# Nanobody mutations against a GyrI-like protein

The target is a GyrI-like domain-containing protein from the Terrabacteria group.

Target sequence: MKAEFQISDPVRVHLKDTPVMFMRASADSSEAIQQAWARFEAAVGLKGRRFFGSFDNSSREYRVCTELKEADDPRSLGCEAGTLPGGAYLRARLQGEPPAVYDQIPAAVGELLKRSVSDESRPTIEFYRSRNVIDVLLPIS

Starting nanobody (VHH), with each chain numbered sequentially: QVQLVETGGGLVQPGGSLRLSCTASGFSFFYLITTWYRQAPGKQRELVAVIKGRSLETNYTDSVRGRFTISRDNTKNMVYLQMNSLKPEDTAVYYCNVKELDSWGQGTQVTVSS

This is the structural model for those sequences.
Amino acid sequence: MKAEFQISDPVRVHLKDTPVMFMRASADSSEAIQQAWARFEAAVGLKGRRFFGSFDNSSREYRVCTELKEADDPRSLGCEAGTLPGGAYLRARLQGEPPAVYDQIPAAVGELLKRSVSDESRPTIEFYRSRNVIDVLLPIS
Amino acid sequence: QVQLVETGGGLVQPGGSLRLSCTASGFSFFYLITTWYRQAPGKQRELVAVIKGRSLETNYTDSVRGRFTISRDNTKNMVYLQMNSLKPEDTAVYYCNVKELDSWGQGTQVTVSS
Repeated sequence: MKAEFQISDPVRVHLKDTPVMFMRASADSSEAIQQAWARFEAAVGLKGRRFFGSFDNSSREYRVCTELKEADDPRSLGCEAGTLPGGAYLRARLQGEPPAVYDQIPAAVGELLKRSVSDESRPTIEFYRSRNVIDVLLPIS
Repeated sequence: QVQLVETGGGLVQPGGSLRLSCTASGFSFFYLITTWYRQAPGKQRELVAVIKGRSLETNYTDSVRGRFTISRDNTKNMVYLQMNSLKPEDTAVYYCNVKELDSWGQGTQVTVSS
């Protein structure tokens, strides 16, 4: 089957506050972000988890996150506890084969920014729904 | 409103160096692809260097490879073009561009002349 890259038209969605545990990228580079994901996935495990990347537009910090489950103890895993803020977001859905699909995140953010100004008080979110599907979420007022 | 502003151009002798800066307002470079282009009088605009968003991968047109370096500082929200070993054929107006927004600055003049 031929792998196709697709970006959906942006859709306004409303998210709930999502409790997460997270780690920070140690530096603003592709290597640091990859290392943060590798360490995080090793610490929390992949099974039964939803993963998010977040970029805080004011502090310029990148975080790797997973939804906090009742049984989780973030400190014992080397993680911090926090919240992905809810509210209104504009969503673009990327579909395609990794790792090539990751190269399309800029295009998705571009489409979102053509439609709305970002709410700088909340992060841009990458929601890794499945191996082949990423929701890119721009916070909006 | 998104805006890009280029600075750092000037007059320099062959073999010299300049560093161009691109500053952005209204958005962050973090996710977006930034490209330096140049246009000499009477010629078409040509790509010089590109830096990808999150990946920070770079690429260059052959005529500048090894002499020019594109880089990004996300904490300052700036993109740079370090130009070394400048030649008269590098004389042009240099433009910073963000591909996904089709956003351009007004350009900065680089003149390499003895």

All structures and binding effects here are computed rather than measured, so experiments could disagree.

## Round 1

The binder's CDR1 takes four mutations: S to T at position 28, L to F at 32, I to E at 33 and T to V at 34. Originally, S28 grazes target F55 and R60, L32 rests on target V109, I33 meets target P106, and T34 has no stable contact.

Predicted binding is reduced, and the starting design remains the incumbent. The variant has no reliable pose. Extra bulk or charge beside nonpolar helix residues may be responsible.

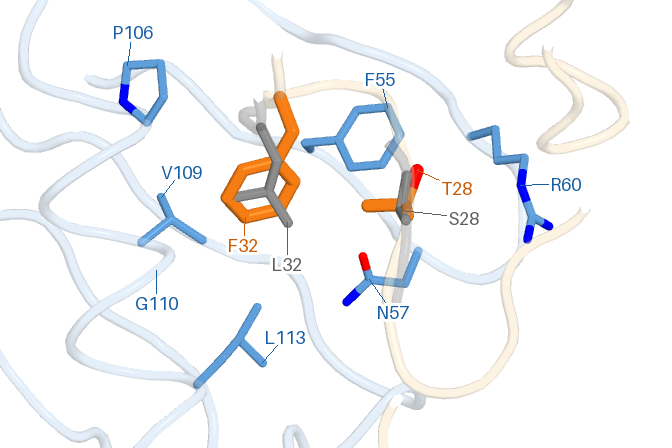
Binder L to F at 32 and S to T at 28 near target V109, F55 and R60, with old side chains gray, new ones orange and target residues blue. Each close-up shows one of several predicted models, with close polar atoms joined by dashes; a bond that most other predictions lack is treated as absent in the text.

## Round 2

The mutation is Y to L at position 31 in CDR1. The tyrosine sits among target F55, I105, V109, T124 and E126, hydrogen-bonding to E126.

The calculation strongly disfavors it, and no dependable pose emerges. Leucine is hydrophobic but probably cannot replace the ring's reach or the hydroxyl's bond.

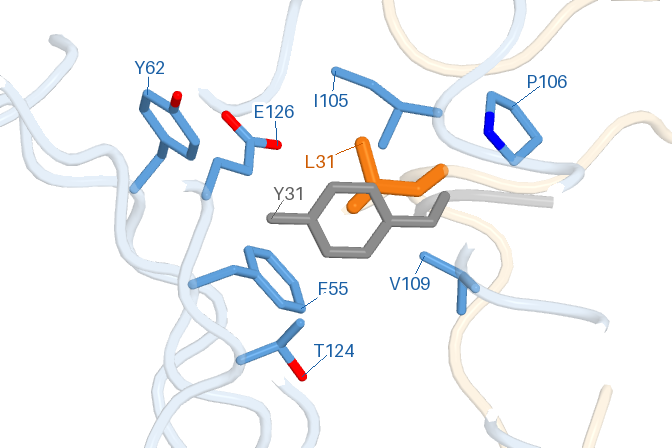
Binder Y to L at 31, amid target F55, I105, V109 and E126.

## Round 3

I to T at position 33 in CDR1 accompanies R to H at 54 in CDR2. Binder I33 touches target P106, while R54 hydrogen-bonds to target Y62 and Y128 and forms a salt bridge with E126.

Predicted binding is improved, and the pair enters the incumbent. T33 makes no lasting contact, and H54 now lies against target P106. Binder F30 gains contact with target A27, whose backbone hydrogen-bonds to binder N74. These contacts do not readily explain a gain despite losing arginine's bonds, and neither mutation is isolated.

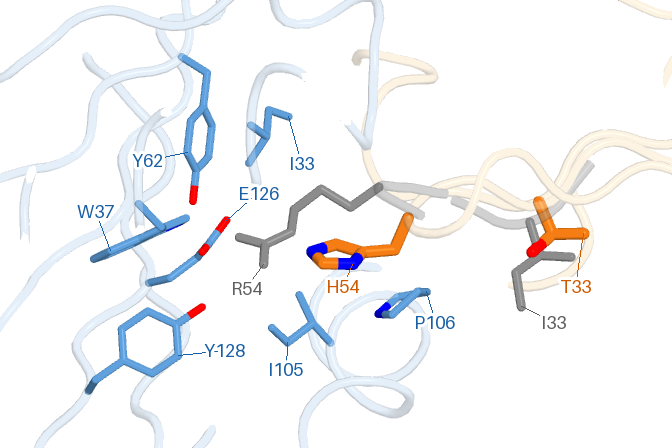
Binder R to H at 54 and I to T at 33, with target Y62, P106, E126 and Y128.

## Round 4

CDR1 receives F to H at position 30 and L to S at 32. F30 nestles among target A27, I33, F55 and Y62, and L32 covers target V109.

This variant is a much poorer predicted binder than the incumbent and cannot be placed with confidence. Both substitutions add polarity where the target is largely nonpolar, a plausible cause.

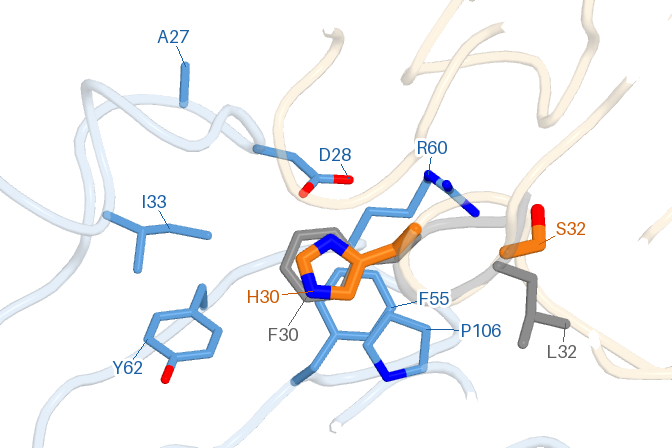
Binder F to H at 30 and L to S at 32, near target I33, F55 and Y62.

## Round 5

The CDR1 mutations are S to K at position 28 and L to Y at 32. S28 brushes target F55 and N57, and L32 contacts target V109.

The pair underperforms badly in silico, leaving the pose uncertain. Both replacements are larger and might crowd the loop against the target.

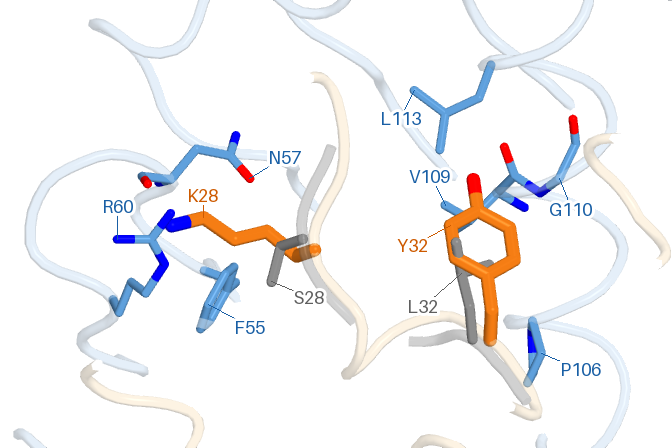
Binder L to Y at 32 and S to K at 28, overlaid on the incumbent's pose near target V109, F55 and N57.

## Round 6

All three loops change: F to N at position 30, L to R at 32, L to V at 56 and E to L at 100. F30 touches target A27, I33, F55 and Y62, while L32, L56 and E100 meet target V109, S29 and P106, respectively.

Predicted binding is sharply reduced, with no trustworthy pose. As in round 4, polar residues at binder positions 30 and 32 are suspects, though the other mutations may contribute.

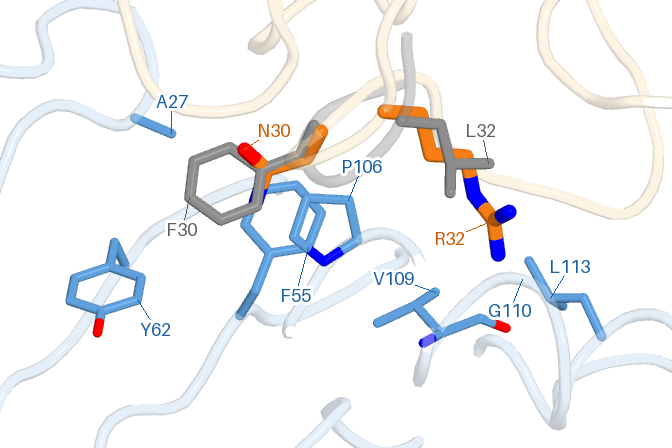
Binder F to N at 30 and L to R at 32, superposed on the incumbent's pose beside target F55, Y62 and V109.

## Round 7

Y to V at position 31 is paired with L to V at 101 in CDR3. Y31 bonds to target E126 and lies against F55, I105, V109 and T124. Binder L101 rests on target G110.

The combination is heavily disfavored by the calculation, and its placement is unresolved. Given round 2, shortening the side chain at 31 could be enough to explain this.

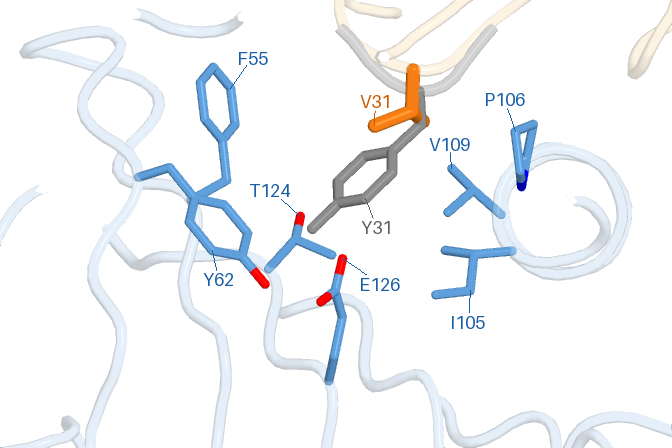
Binder Y to V at 31, with target I105, V109, T124 and E126.

## Round 8

Y to F at position 31 removes only the hydroxyl from the tyrosine, which hydrogen-bonds to target E126.

The result is a far poorer predicted binder. F31 still touches target F55, I105, V109, T124 and E126, but the hydrogen bond is gone. Binder F30 and N74 also lose target A27, while binder R72 gains a salt bridge to target D28. Because the ring keeps its neighbors, the hydroxyl appears crucial, perhaps by satisfying a carboxylate that binding partly buries.

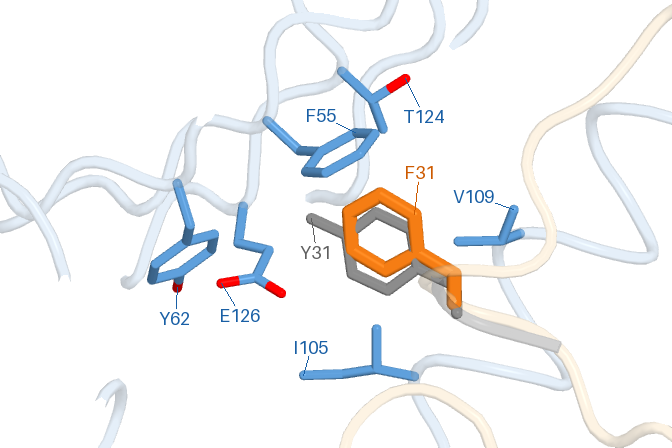
Binder Y to F at 31, beside target F55, I105, V109 and E126.

## Round 9

CDR1 takes F to E at position 27 and L to D at 32. The old side chains lean on target L113 and V109, respectively.

In silico, the variant underperforms by a wide margin and finds no convincing pose. Carboxylates are costly to remove from water, and this nonpolar helix face probably offers little compensation.

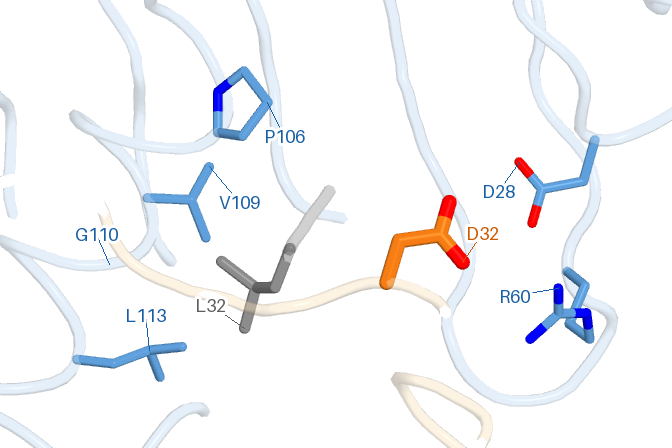
Binder L to D at 32, facing target P106, V109, G110 and L113.

## Round 10

The mutation is F to I at position 27, where the CDR1 phenylalanine touches target L113.

The calculation favors it, making this the incumbent. I27 has no persistent target contact, and binder L32 shifts from target V109 to L113. Binder F30 and N74 lose their contacts with target A27. A smaller hydrophobic residue may let the loop settle differently, but the contacts give no clear explanation.

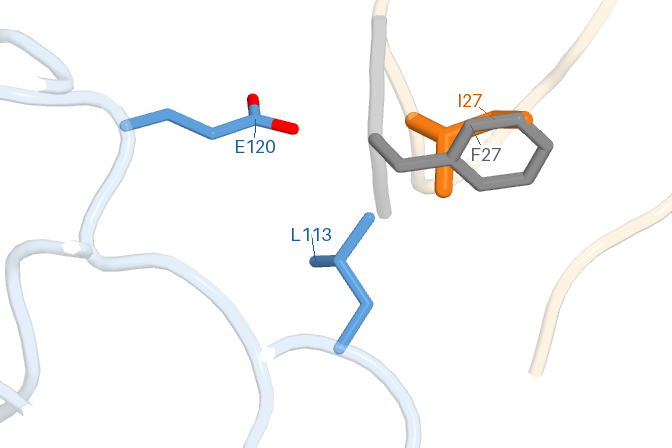
Binder F to I at 27, with target L113 and E120.

## Round 11

CDR2 takes H to R at position 54, S to G at 55 and L to G at 56, alongside L to I at 101 in CDR3. In the incumbent, H54 touches target I105 and P106 and hydrogen-bonds to E126. S55 has a backbone hydrogen bond with target S30, L56 covers target D28, S29, S30 and I33, and L101 meets target L113.

The variant outperforms the incumbent in silico, and all four mutations carry forward. R54 contacts target I33 and I105 and restores the bonds to Y62 and Y128 and the E126 salt bridge. G55 bonds backbone to backbone with target S30, G56 skims target D28, and I101 meets target G110.

Target D28 also loses contact with binder N74 and exchanges a nearby like charge, binder D73, for a salt bridge with binder R72. Flexible glycines may help arginine fit, though no single mutation can take the credit.

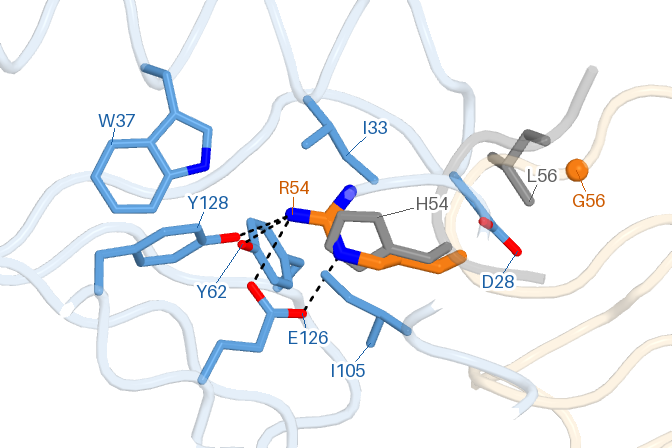
Binder H to R at 54 and L to G at 56, near target D28, Y62, E126 and Y128.

## Round 12

Y to N at position 31 comes with R to K at 54. Both old residues engage target E126 and I105. Y31 also touches target F55, V109 and T124, while R54 touches target I33 and bonds to Y62 and Y128.

Predicted binding falls steeply. N31 retains only target V109, which binder L32 also regains. K54 keeps target I33, the Y62 bond and the E126 salt bridge, but loses I105 and Y128. Losing tyrosine may suffice as a cause, so lysine's own effect is unclear.

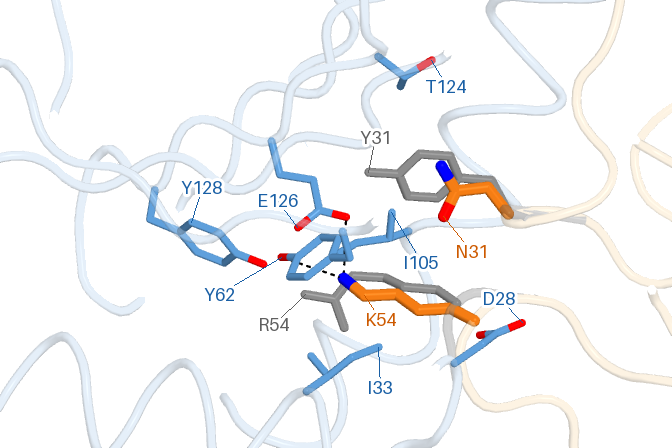
Binder R to K at 54 and Y to N at 31, with target Y62, I105, E126 and Y128.

## Round 13

CDR1 receives S to P at position 28 and T to M at 34. S28 only grazes target F55 and N57, and T34 has no consistent target partner.

This is a better predicted binder and becomes the incumbent. P28 presses against target L113, while M34 makes no stable contact. Target L113 gains binder I101 and loses binder I27, and G55 adds hydrogen bonding to target S30. Y31 loses target F55, and R54 loses target I33. Proline may stiffen the loop while supplying nonpolar contact, although an indirect effect of M34 is also possible.

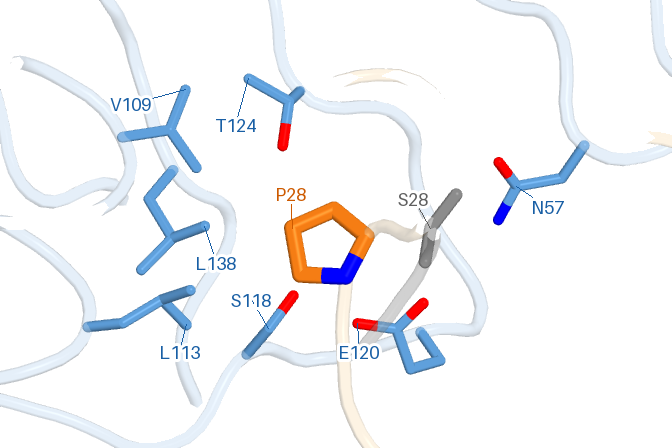
Binder S to P at 28, near target N57, V109 and L113.

## Round 14

The mutation is R to P at position 54. This CDR2 arginine touches target I105, bonds to Y62 and Y128, and pairs with the charge of E126.

It is strongly disfavored by the calculation. P54 merely brushes target S30, and binder G55 loses its backbone-to-backbone bond there. Binder G26 gains bonds to target S118 and E120, and I27 regains target L113. These apparently cannot offset the lost polar network, and proline may also distort the loop.

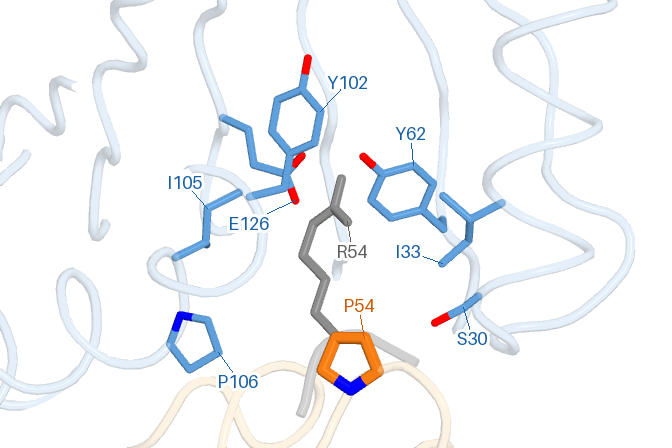
Binder R to P at 54, with target S30, Y62, I105 and E126.

## Round 15

I to R at position 27 joins F to M at 30 in CDR1. I27 scarcely reaches target E120, whereas F30 sits against target D28, I33, F55 and Y62.

Predicted binding is greatly reduced, and no reliable pose results. Flexible methionine may substitute poorly for a flat ring among aromatic neighbors, or the charge at 27 may unsettle the loop.

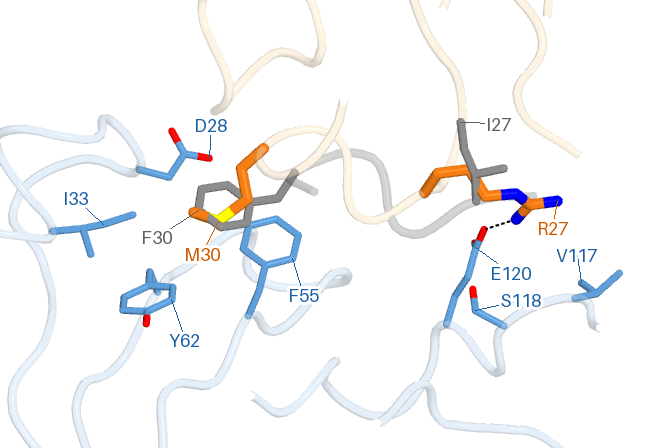
Binder F to M at 30 and I to R at 27, near target F55, Y62 and E120.

## Round 16

The mutations are F to L at position 30 and R to L at 54. F30 contacts target D28, I33, F55 and Y62, and R54 engages target Y62, I105, E126 and Y128.

The variant substantially underperforms in silico. L30 touches target A27, F55 and Y62, while L54 lies on target I105 and P106 without polar bonds. Among other shifts, CDR1 gains backbone bonds to target E120 and N57, while binder G55 and N74 lose bonds to target S30 and D28, respectively. The missing arginine network is a likely cause, though losing the ring at 30 may also matter.

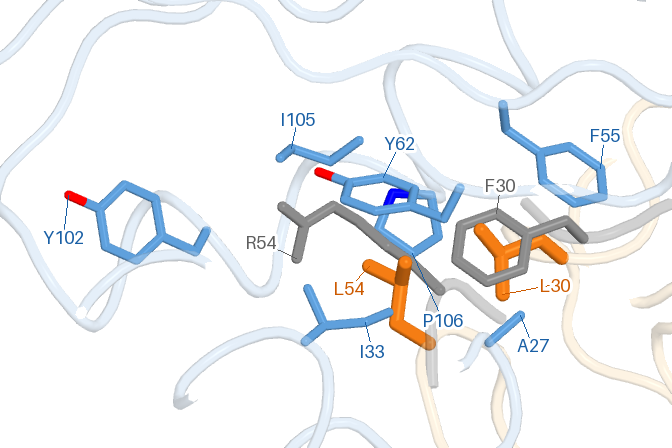
Binder R to L at 54 and F to L at 30, with target F55, Y62, I105 and P106.

## The resulting design

The round 13 incumbent is the best overall, a far better predicted binder than the start, with a confidently modelled interface. It carries I27, P28, T33, M34, G55, G56 and I101, and position 54 has returned to arginine.

Final sequence: QVQLVETGGGLVQPGGSLRLSCTASGIPFFYLTMTWYRQAPGKQRELVAVIKGRGGETNYTDSVRGRFTISRDNTKNMVYLQMNSLKPEDTAVYYCNVKEIDSWGQGTQVTVSS

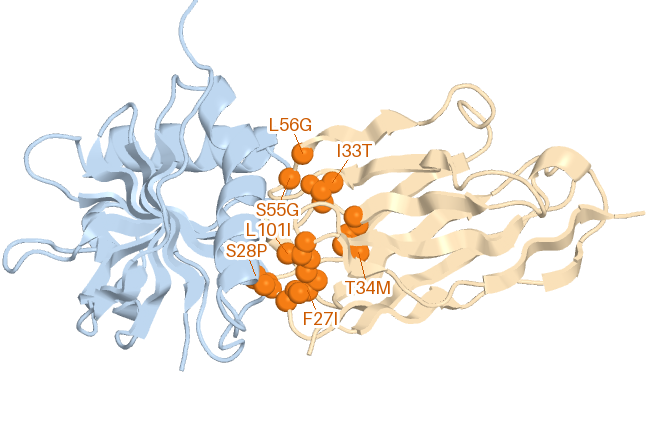
The final complex, with the target pale blue, the binder pale orange and side chains that differ from the start as orange spheres.

## What the predictions favor

The predictions favor a binder that meets target E126 with both Y31 and R54. Tyrosine at 31 has the clearest support, since even phenylalanine is strongly disfavored. Arginine at 54 also bonds to target Y62 and Y128, and is favored together with glycines at 55 and 56. Its value may depend on context, because histidine appears in an earlier improved design.

Around this polar center, the calculation prefers nonpolar side chains: F30 against target I33, F55 and Y62, L32 against target V109 and L113, and P28 and I101 beside target L113. Isoleucine is preferred to phenylalanine at binder position 27. Positions 28, 30, 32 and 101 change only in combinations, so their individual preferences are less certain.

The predictions argue against replacing Y31 or placing proline at 54. More tentatively, they disfavor giving up F30, putting polar, charged or aromatic residues at 32, and adding charge at 27 or 28.